# Side-chain swaps in an antibody Fv against ribosomal protein bS18

The target was bacterial small ribosomal subunit protein bS18: MMRRRKECRFCVEHGEEITPFAGYLSGFLTEKGKIVSRRTTGICARHQRKLTSAIKQARNLGILPYIER

The starting Fv (chains numbered sequentially, with heavy and light residues prefixed H: and L:, and target residues unprefixed) was: VH: QVQLVQSGAEVKKPGSSVKVSCKASGYTFTKSLISWVRQAPGQGLEYLGIINPNPPYANYNEKFKGRVTITADKSTSTAYMELSSLRSEDTAVYYCARDQIPGGYFDQNMDVWGQGTMVTVSS VL: DVVMTQSPLSLPVTLGQPASISCRSSQSLVAFNGETFLYWFQQRPGQSPRRLIYKASNLDSGVPDRFSGSGSGTDFTLKISRVEAEDVGVYYCMQGFTSTVTFGQGTKLEIK

Backbone model:
Amino acid sequence: MMRRRKECRFCVEHGEEITPFAGYLSGFLTEKGKIVSRRTTGICARHQRKLTSAIKQARNLGILPYIER
Amino acid sequence: QVQLVQSGAEVKKPGSSVKVSCKASGYTFTKSLISWVRQAPGQGLEYLGIINPNPPYANYNEKFKGRVTITADKSTSTAYMELSSLRSEDTAVYYCARDQIPGGYFDQNMDVWGQGTMVTVSS
Amino acid sequence: DVVMTQSPLSLPVTLGQPASISCRSSQSLVAFNGETFLYWFQQRPGQSPRRLIYKASNLDSGVPDRFSGSGSGTDFTLKISRVEAEDVGVYYCMQGFTSTVTFGQGTKLEIK
């Protein structure tokens, strides 16, 4: 059985650095406000760490909620 | 009704600075961001940066090489954009726009715009 | 920066006919949760931009239903089902996916 390997979109797209102001940050939270796991997203470990850091910084700055409830 | 009212037109010499104000009304100032966009005559739109009014924290388009400073005064519900070391290429209409706090309740991404402030840089 | 490419750049249209404007991004604008960070603006002559469409396909309040947005990933379209005289102006797409917001070059719609 062949399995299609997920590629990290941040590696492939060579976009700007992941920052707390990125509009997409909320799109990487679960409905309960937790950060989506890298198993689910296919994001590489390096970019997952940067994404997690950016989300935590955005929450500390008050521009992204910690949890929904 | 939600409104952003900007300061009046300015004529500046190269090497000077300009500070444009943007007064918000009709909504809770601290629950949205303010972004700044400019438009050179006959040209398209160019993003300058954004500010969270409370706590005050700004993010900038790196293309402006530290020449832009965006601030906010929550007591007057006013945002400011200052551009220094002006060049003739900085001649443009400067707009403020209400913007979305990521994960916020409404889709406010540049949903309300100020009337624009013409800044002319000439020798 | 994410490059936003519009076509056509000039769009003469006969009154009452449909119009279609294309916008392509240099990278996907879709977050994991399916949200698409693509926005459409109209700028009438001498006026500030006005948002028409948010998140690719959602029509803003007060915008006529002859306007619609579609697309996903990197390819997006703004359609006007029947062009009216008040629709004259420049139309911009914008991506709000990354922290540095970028706009398309604009499409000038005019009545021929």
């Amino acid at each position: 059985m062949m399995r299609r390997r997920k590629e990290c979109r941040f590696c492939v797209e060579h976009g700007e650095e992941i920052t707390p102001f990125a509009g997409y940050l909320s799109g990487f939270l679960t409905e309960k406000g937790k950060i989506v796991s890298r198993r689910t997203t296919g994001i590489c470990a390096r970019h997952q760490r940067k994404l997690t850091s950016a989300i935590k910084q955005a929450r500390n700055l008050g521009i992204l909620p910690y949890i929904e409830r | 009704q939600v409104q952003l009212v900007q300061s009046g037109a300015e004529v500046k010499k190269p090497g000077s600075s300009v500070k444009v104000s943007c007064k918000a009304s009709g909504y809770t100032f601290t629950k949205s961001l303010i972004s700044w966009v400019r438009q050179a005559p006959g040209q398209g739109l160019e993003y300058l940066g954004i500010i969270n009014p409370n706590p005050p924290y700004a993010n900038y388009n790196e293309k402006f090489k530290g020449r832009v400073t965006i601030t906010a005064d929550k007591s007057t519900s006013t945002a400011y954009m200052e551009l220094s070391s002006l060049r003739s290429e900085d001649t443009a209409v400067y707009y403020c726009a209400r913007d979305q706090i990521p994960g916020g309740y409404f889709d406010q991404n540049m949903d309300v715009w100020g009337q624009g402030t013409m800044v002319t840089v000439s020798s | 920066d994410v490059v936003m490419t519009q076509s056509p750049l000039s769009l003469p249209v006969t009154l009452g006919q449909p119009a279609s404007i294309s916008c392509r991004s240099s990278q996907s604008l879709v977050a994991f949760n399916g949200e698409t960070f693509l926005y459409w603006f109209q700028q009438r002559p001498g006026q500030s931009p006005r948002r028409l469409i948010y998140k690719a396909s959602n029509l803003d309040s007060g915008v006529p239903d002859r306007f619609s947005g579609s697309g996903s990933g990197t390819d997006f379209t703004l359609k006007i089902s029947r062009v009216e005289a008040e629709d004259v102006g420049v139309y911009y797409c914008m991506q709000g996916f990354t922290s540095t917001v970028t706009f398309g070059q604009g499409t000038k719609l005019e009545i021929k």

Every structure and effect described here was predicted, and none was measured.

## 1. L:A31H and L:D60A

This pair of swaps amounted to a predicted upgrade to binding and became the baseline. In CDR-L1, L:A31 had rested against G27. The larger, polar histidine reached Y24 and F28 as well and hydrogen-bonded to the backbone of Y24 and G27. H:N52 also gained contact with F21, while L:N33 lost its hold on G27 and L:S28 its backbone bond to E13.

Position L:60, in CDR-L2, had no steady target contact before or after. Since the swaps came together, neither could be credited alone.

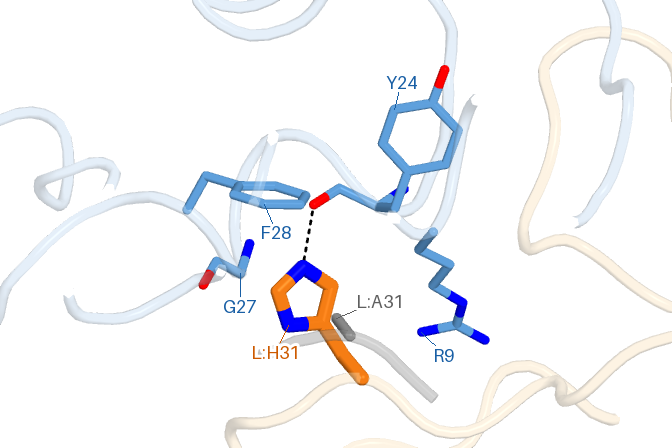
L:A31H beside R9, Y24, G27 and F28, with the old side chain gray, the new one orange and target residues blue. Throughout, dashed lines are the polar contacts of just the one model drawn; the description keeps to bonds found in a majority of the models.

## 2. H:I50L

The H:I50L mutant was predicted to bind far less avidly than the baseline and was dropped. The CDR-H2 isoleucine had packed against F21, whereas the leucine candidate could not be placed reliably on the target. Leucine is similarly hydrophobic but branches farther from the backbone, so the fit against F21 may have depended on shape.

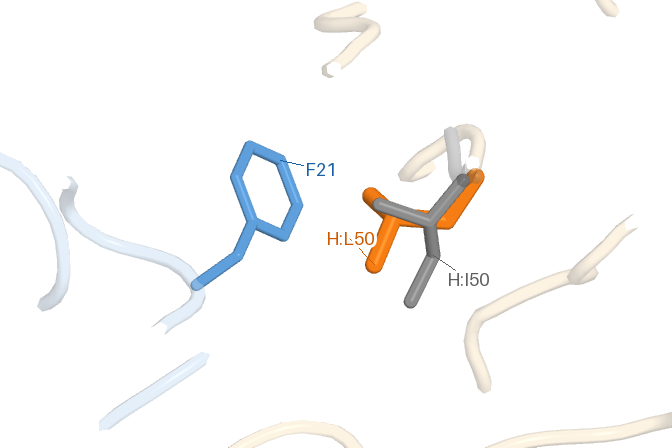
H:I50L beside F21, with the variant laid onto the earlier design's pose.

## 3. L:S28N and L:T98K

These swaps left the Fv a weaker predicted binder, and the baseline stood. Asparagine at L:28 kept the backbone hydrogen bond to R9 but lost the one made by the serine side chain. In CDR-L3, lysine retained threonine's packing on E16, reached Y24 and formed a salt bridge with E13. However, the L:S99 side chain and L:T100 backbone lost hydrogen bonds to E16. Together, the losses may have outweighed the new charge pair.

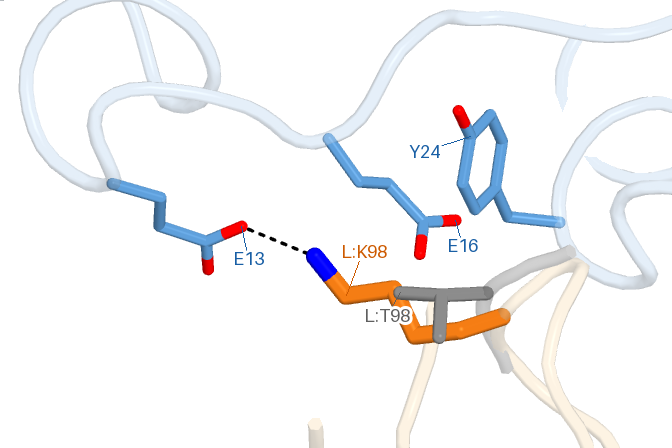
L:T98K with E13, E16 and Y24.

## 4. L:T98H

Computed affinity following L:T98H turned out about the same, and threonine was retained. Histidine lay against E16 just as threonine had. Nearby, L:S99 exchanged its bond to the A22 backbone for contact with F21, and L:Q27 lost its packing on E13. The hydrogen bonds to E16 survived, which may explain the tolerance.

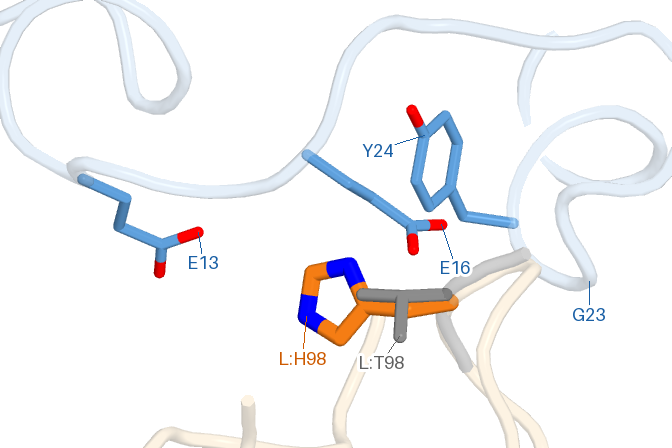
L:T98H with E13, E16, G23 and Y24.

## 5. L:S99Q

Introducing L:S99Q was predicted to lower binding sharply, and the swap was discarded. This CDR-L3 serine had hydrogen-bonded to E16, T19 and the backbone of A22. With glutamine, no dependable model of the complex emerged. Although also polar, glutamine was probably too long to reproduce the bonds of a compact hydroxyl.

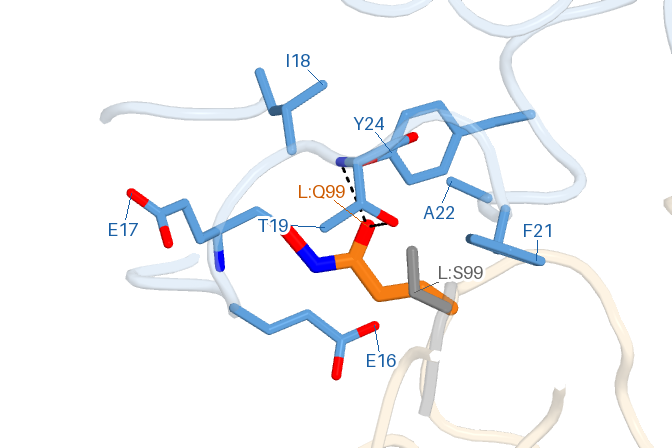
L:S99Q among target residues including E16, T19, F21 and A22.

## 6. H:Y57H and L:F97R

With both swaps engineered in, the target was expected to find the Fv a far looser partner, so neither was kept. H:Y57 had lain against F21 and L61 and hydrogen-bonded to Q57. L:F97 had packed against R9 and Y24, its backbone bonding to those of G23 and Y24.

The candidate's binding geometry was too uncertain to assign new contacts. Arginine near R9 could have caused charge repulsion, but the effects of the two swaps could not be separated.

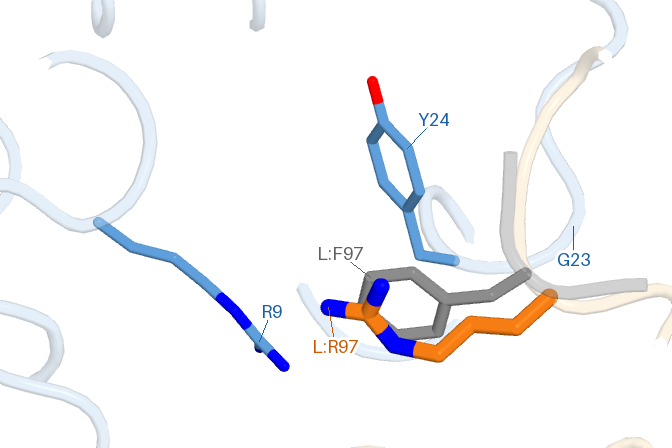
L:F97R with R9, G23 and Y24.

## 7. H:P102I

H:P102I counted as an upgrade to modelled binding and became the baseline. The CDR-H3 proline had touched G23 and bonded through its backbone to S26, yet isoleucine made no lasting target contact. The gains lay farther along the loop, where H:Y105 met S26 and L64, and H:F106 met F21. Removing proline's backbone constraint plausibly let these aromatic rings settle onto the target.

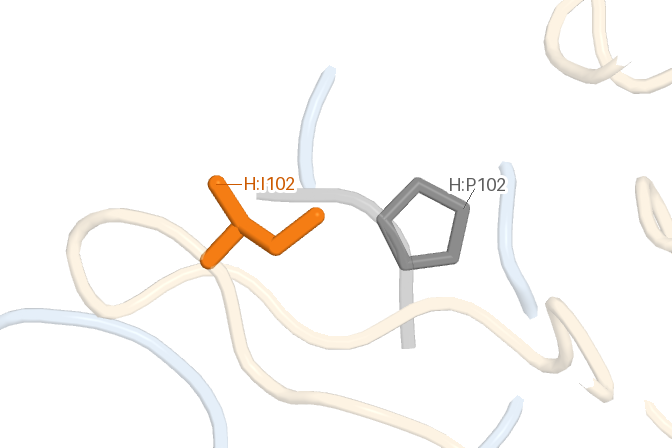
H:P102I, with the old binder laid onto the new pose and no target residue near enough to draw.

## 8. L:G96Q

The L:G96Q mutant was expected to bind much less avidly than the baseline and was set aside. Glycine and glutamine alike only grazed G23. Elsewhere, L:S99 gained packing on F21 and A22, but H:N52 and H:F106 lost F21, and H:Y105 lost L64. Adding a side chain to CDR-L3 here may have disturbed the seating of the heavy-chain loops.

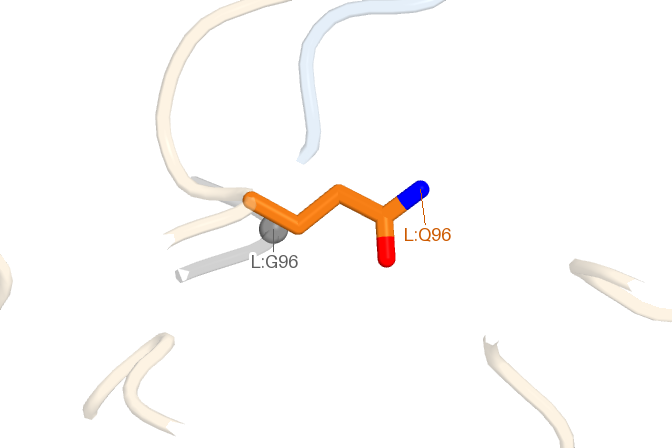
L:G96Q, with no target residue near enough to draw.

## 9. H:Q100E

H:Q100E left the Fv an about equally good binder in the predictions and was not adopted. Neither residue held a steady contact with the target, so the added negative charge in CDR-H3 presumably had little to attract or repel.

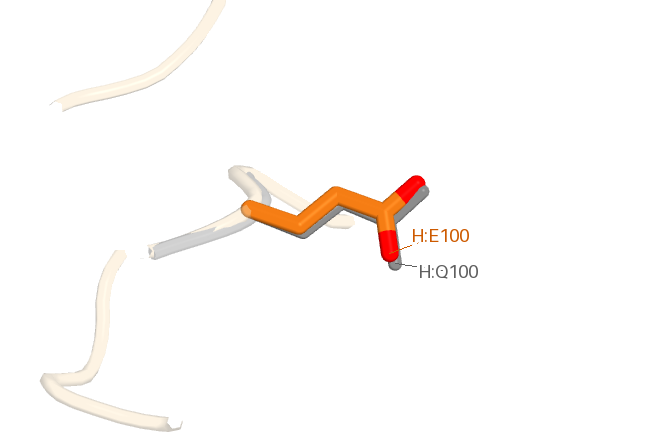
H:Q100E, with no target residue within drawing range.

## 10. L:H31A

Predicted affinity following L:H31A turned out higher, and this reversion became the baseline. Alanine kept contact with Y24 but gave up histidine's packing and hydrogen bond at G27. That glycine now lay against L:N33 and no longer against L:F32.

A small side chain may have let CDR-L1 sit more comfortably. Histidine was evidently dispensable once H:I102 was present, although this did not establish its role in the first candidate.

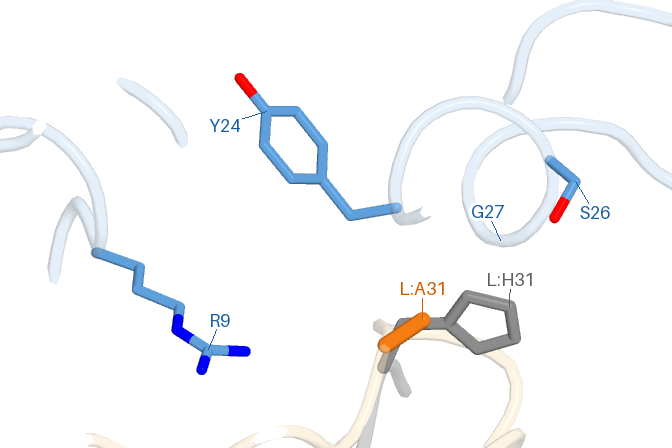
L:H31A with R9, Y24, S26 and G27.

## 11. H:Y57V and L:Q27K

Introducing these swaps left predicted binding essentially intact, and the baseline stayed. Valine preserved tyrosine's contacts with F21 and L61 without the hydrogen bond to Q57, suggesting that nonpolar packing was the main service of H:57. L:Q27 had packed against and hydrogen-bonded to E13, whereas lysine only brushed E13 and G15, forming no salt bridge.

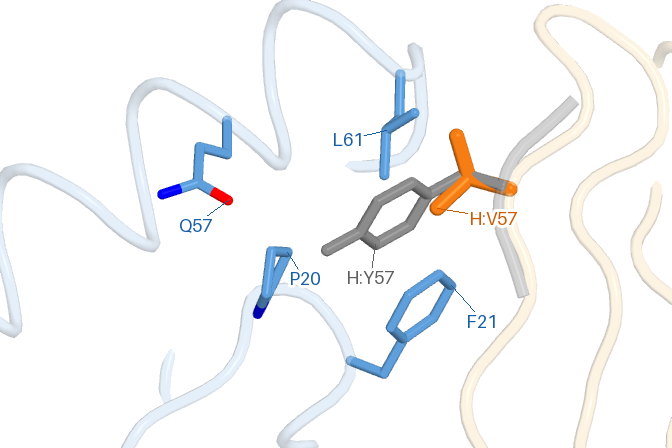
H:Y57V with P20, F21, Q57 and L61.

## 12. H:N52A and L:F37H

With this pair built in, the target was predicted to find the Fv a virtually unchanged partner, and neither swap was carried forward. Alanine still touched F21 but lacked asparagine's bond to the L61 backbone. Histidine, another flat ring, covered G23 as phenylalanine had, and H:Y105 gained contact with L29. The preserved packing seemed sufficient.

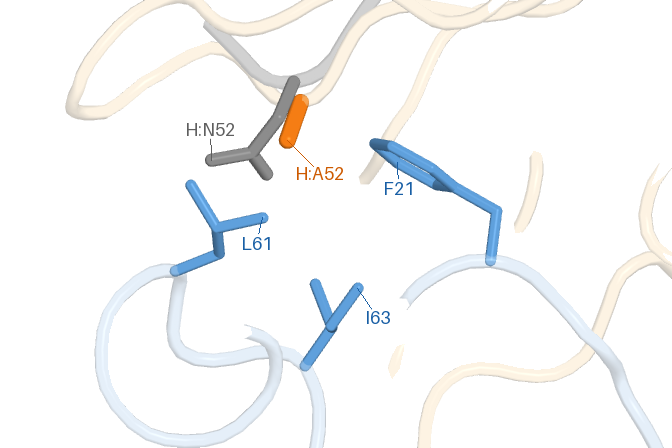
H:N52A with F21, L61 and I63.

## 13. L:S99I

L:S99I represented a large downgrade to computed binding and was rejected. Isoleucine kept the backbone bond to E16 and packed against E16 and F21, but its hydrocarbon side chain could not replace serine's hydrogen bonds to E16, T19 and A22. L:A31 also lost Y24. Taken with the glutamine result, this suggested that L:99 needed to be both small and polar.

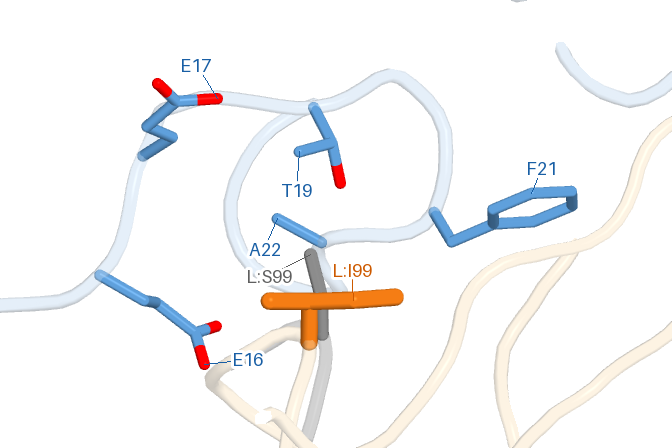
L:S99I with E16, E17, T19, F21 and A22.

## 14. L:N33V and L:F97M

This double mutant was predicted to bind less avidly than the baseline and was not kept. Valine reproduced asparagine's contacts with G27. Methionine retained the backbone bonds to G23 and Y24 and the packing on Y24, but lost R9. The backbone bonds from L:S28 and L:V30 to R9 also disappeared, as did the contact between L:A31 and Y24.

The phenylalanine ring may have held R9 in place for CDR-L1, although a contribution from L:N33V could not be excluded.

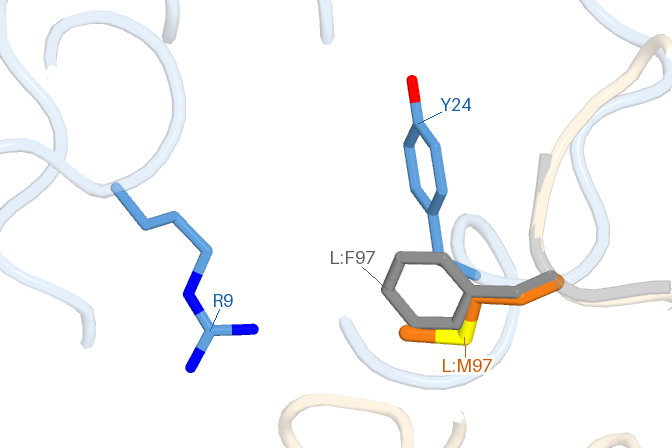
L:F97M with R9 and Y24.

## 15. H:N59F

H:N59F left the Fv a comparable binder as modelled, and asparagine remained. Phenylalanine kept this CDR-H2 position's contact with F21 and extended it to T19. The contacts did not explain why the extra packing brought no clear benefit.

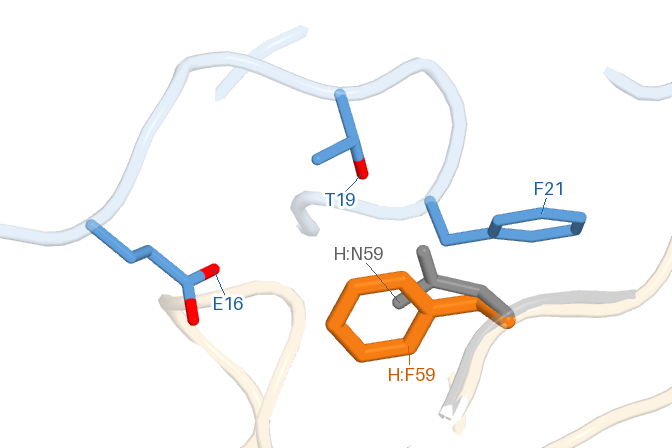
H:N59F with E16, T19 and F21.

## 16. H:Y105S

Modelled affinity following H:Y105S turned out roughly unchanged, and the baseline held. Tyrosine had lain across S26, L64 and P65, whereas serine only skimmed these residues and I63. The ring thus appeared dispensable, which argued against it as the main source of the gain from H:P102I.

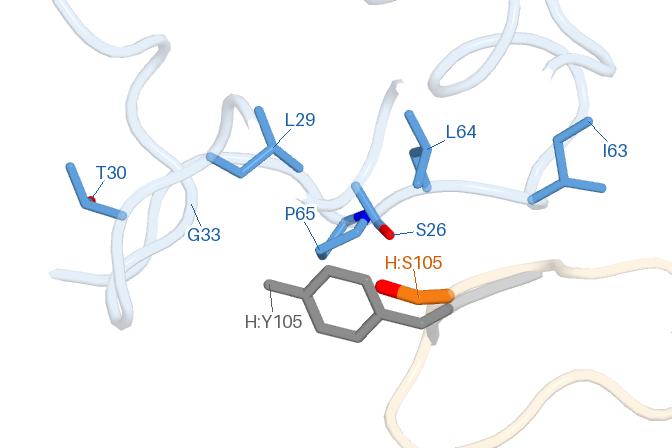
H:Y105S among target residues including S26, I63, L64 and P65.

## What the predictions favored

The best design was candidate 10, which differed from the start only by L:D60A and H:P102I and was predicted to bind far better: VH: QVQLVQSGAEVKKPGSSVKVSCKASGYTFTKSLISWVRQAPGQGLEYLGIINPNPPYANYNEKFKGRVTITADKSTSTAYMELSSLRSEDTAVYYCARDQIIGGYFDQNMDVWGQGTMVTVSS VL: DVVMTQSPLSLPVTLGQPASISCRSSQSLVAFNGETFLYWFQQRPGQSPRRLIYKASNLASGVPDRFSGSGSGTDFTLKISRVEAEDVGVYYCMQGFTSTVTFGQGTKLEIK

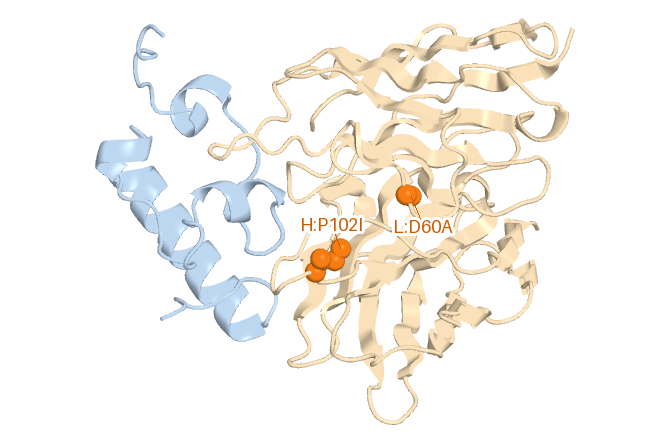
The final complex, with the target pale blue, the binder pale orange and side chains that differ from the start as orange spheres.

On the light chain, the predictions favored a small hydroxyl at L:99 for E16, T19 and A22, supported by L:T100. They also favored glycine at L:96, alanine over histidine at L:31 in the final background and, on evidence from paired swaps, phenylalanine at L:97 against R9 and Y24.

On the heavy chain, they favored nonpolar cover for F21, L61 and I63, supplied in part by H:I50, H:F106 and a hydrophobic side chain at H:57, with isoleucine preferred to proline at H:102. Positions H:52, H:59, H:100 and H:105 tolerated the swaps tried.

The changes to avoid were added bulk at L:96 or L:99, altered branching at H:50, and new contacts gained at the expense of the hydrogen bonds to R9 and E16.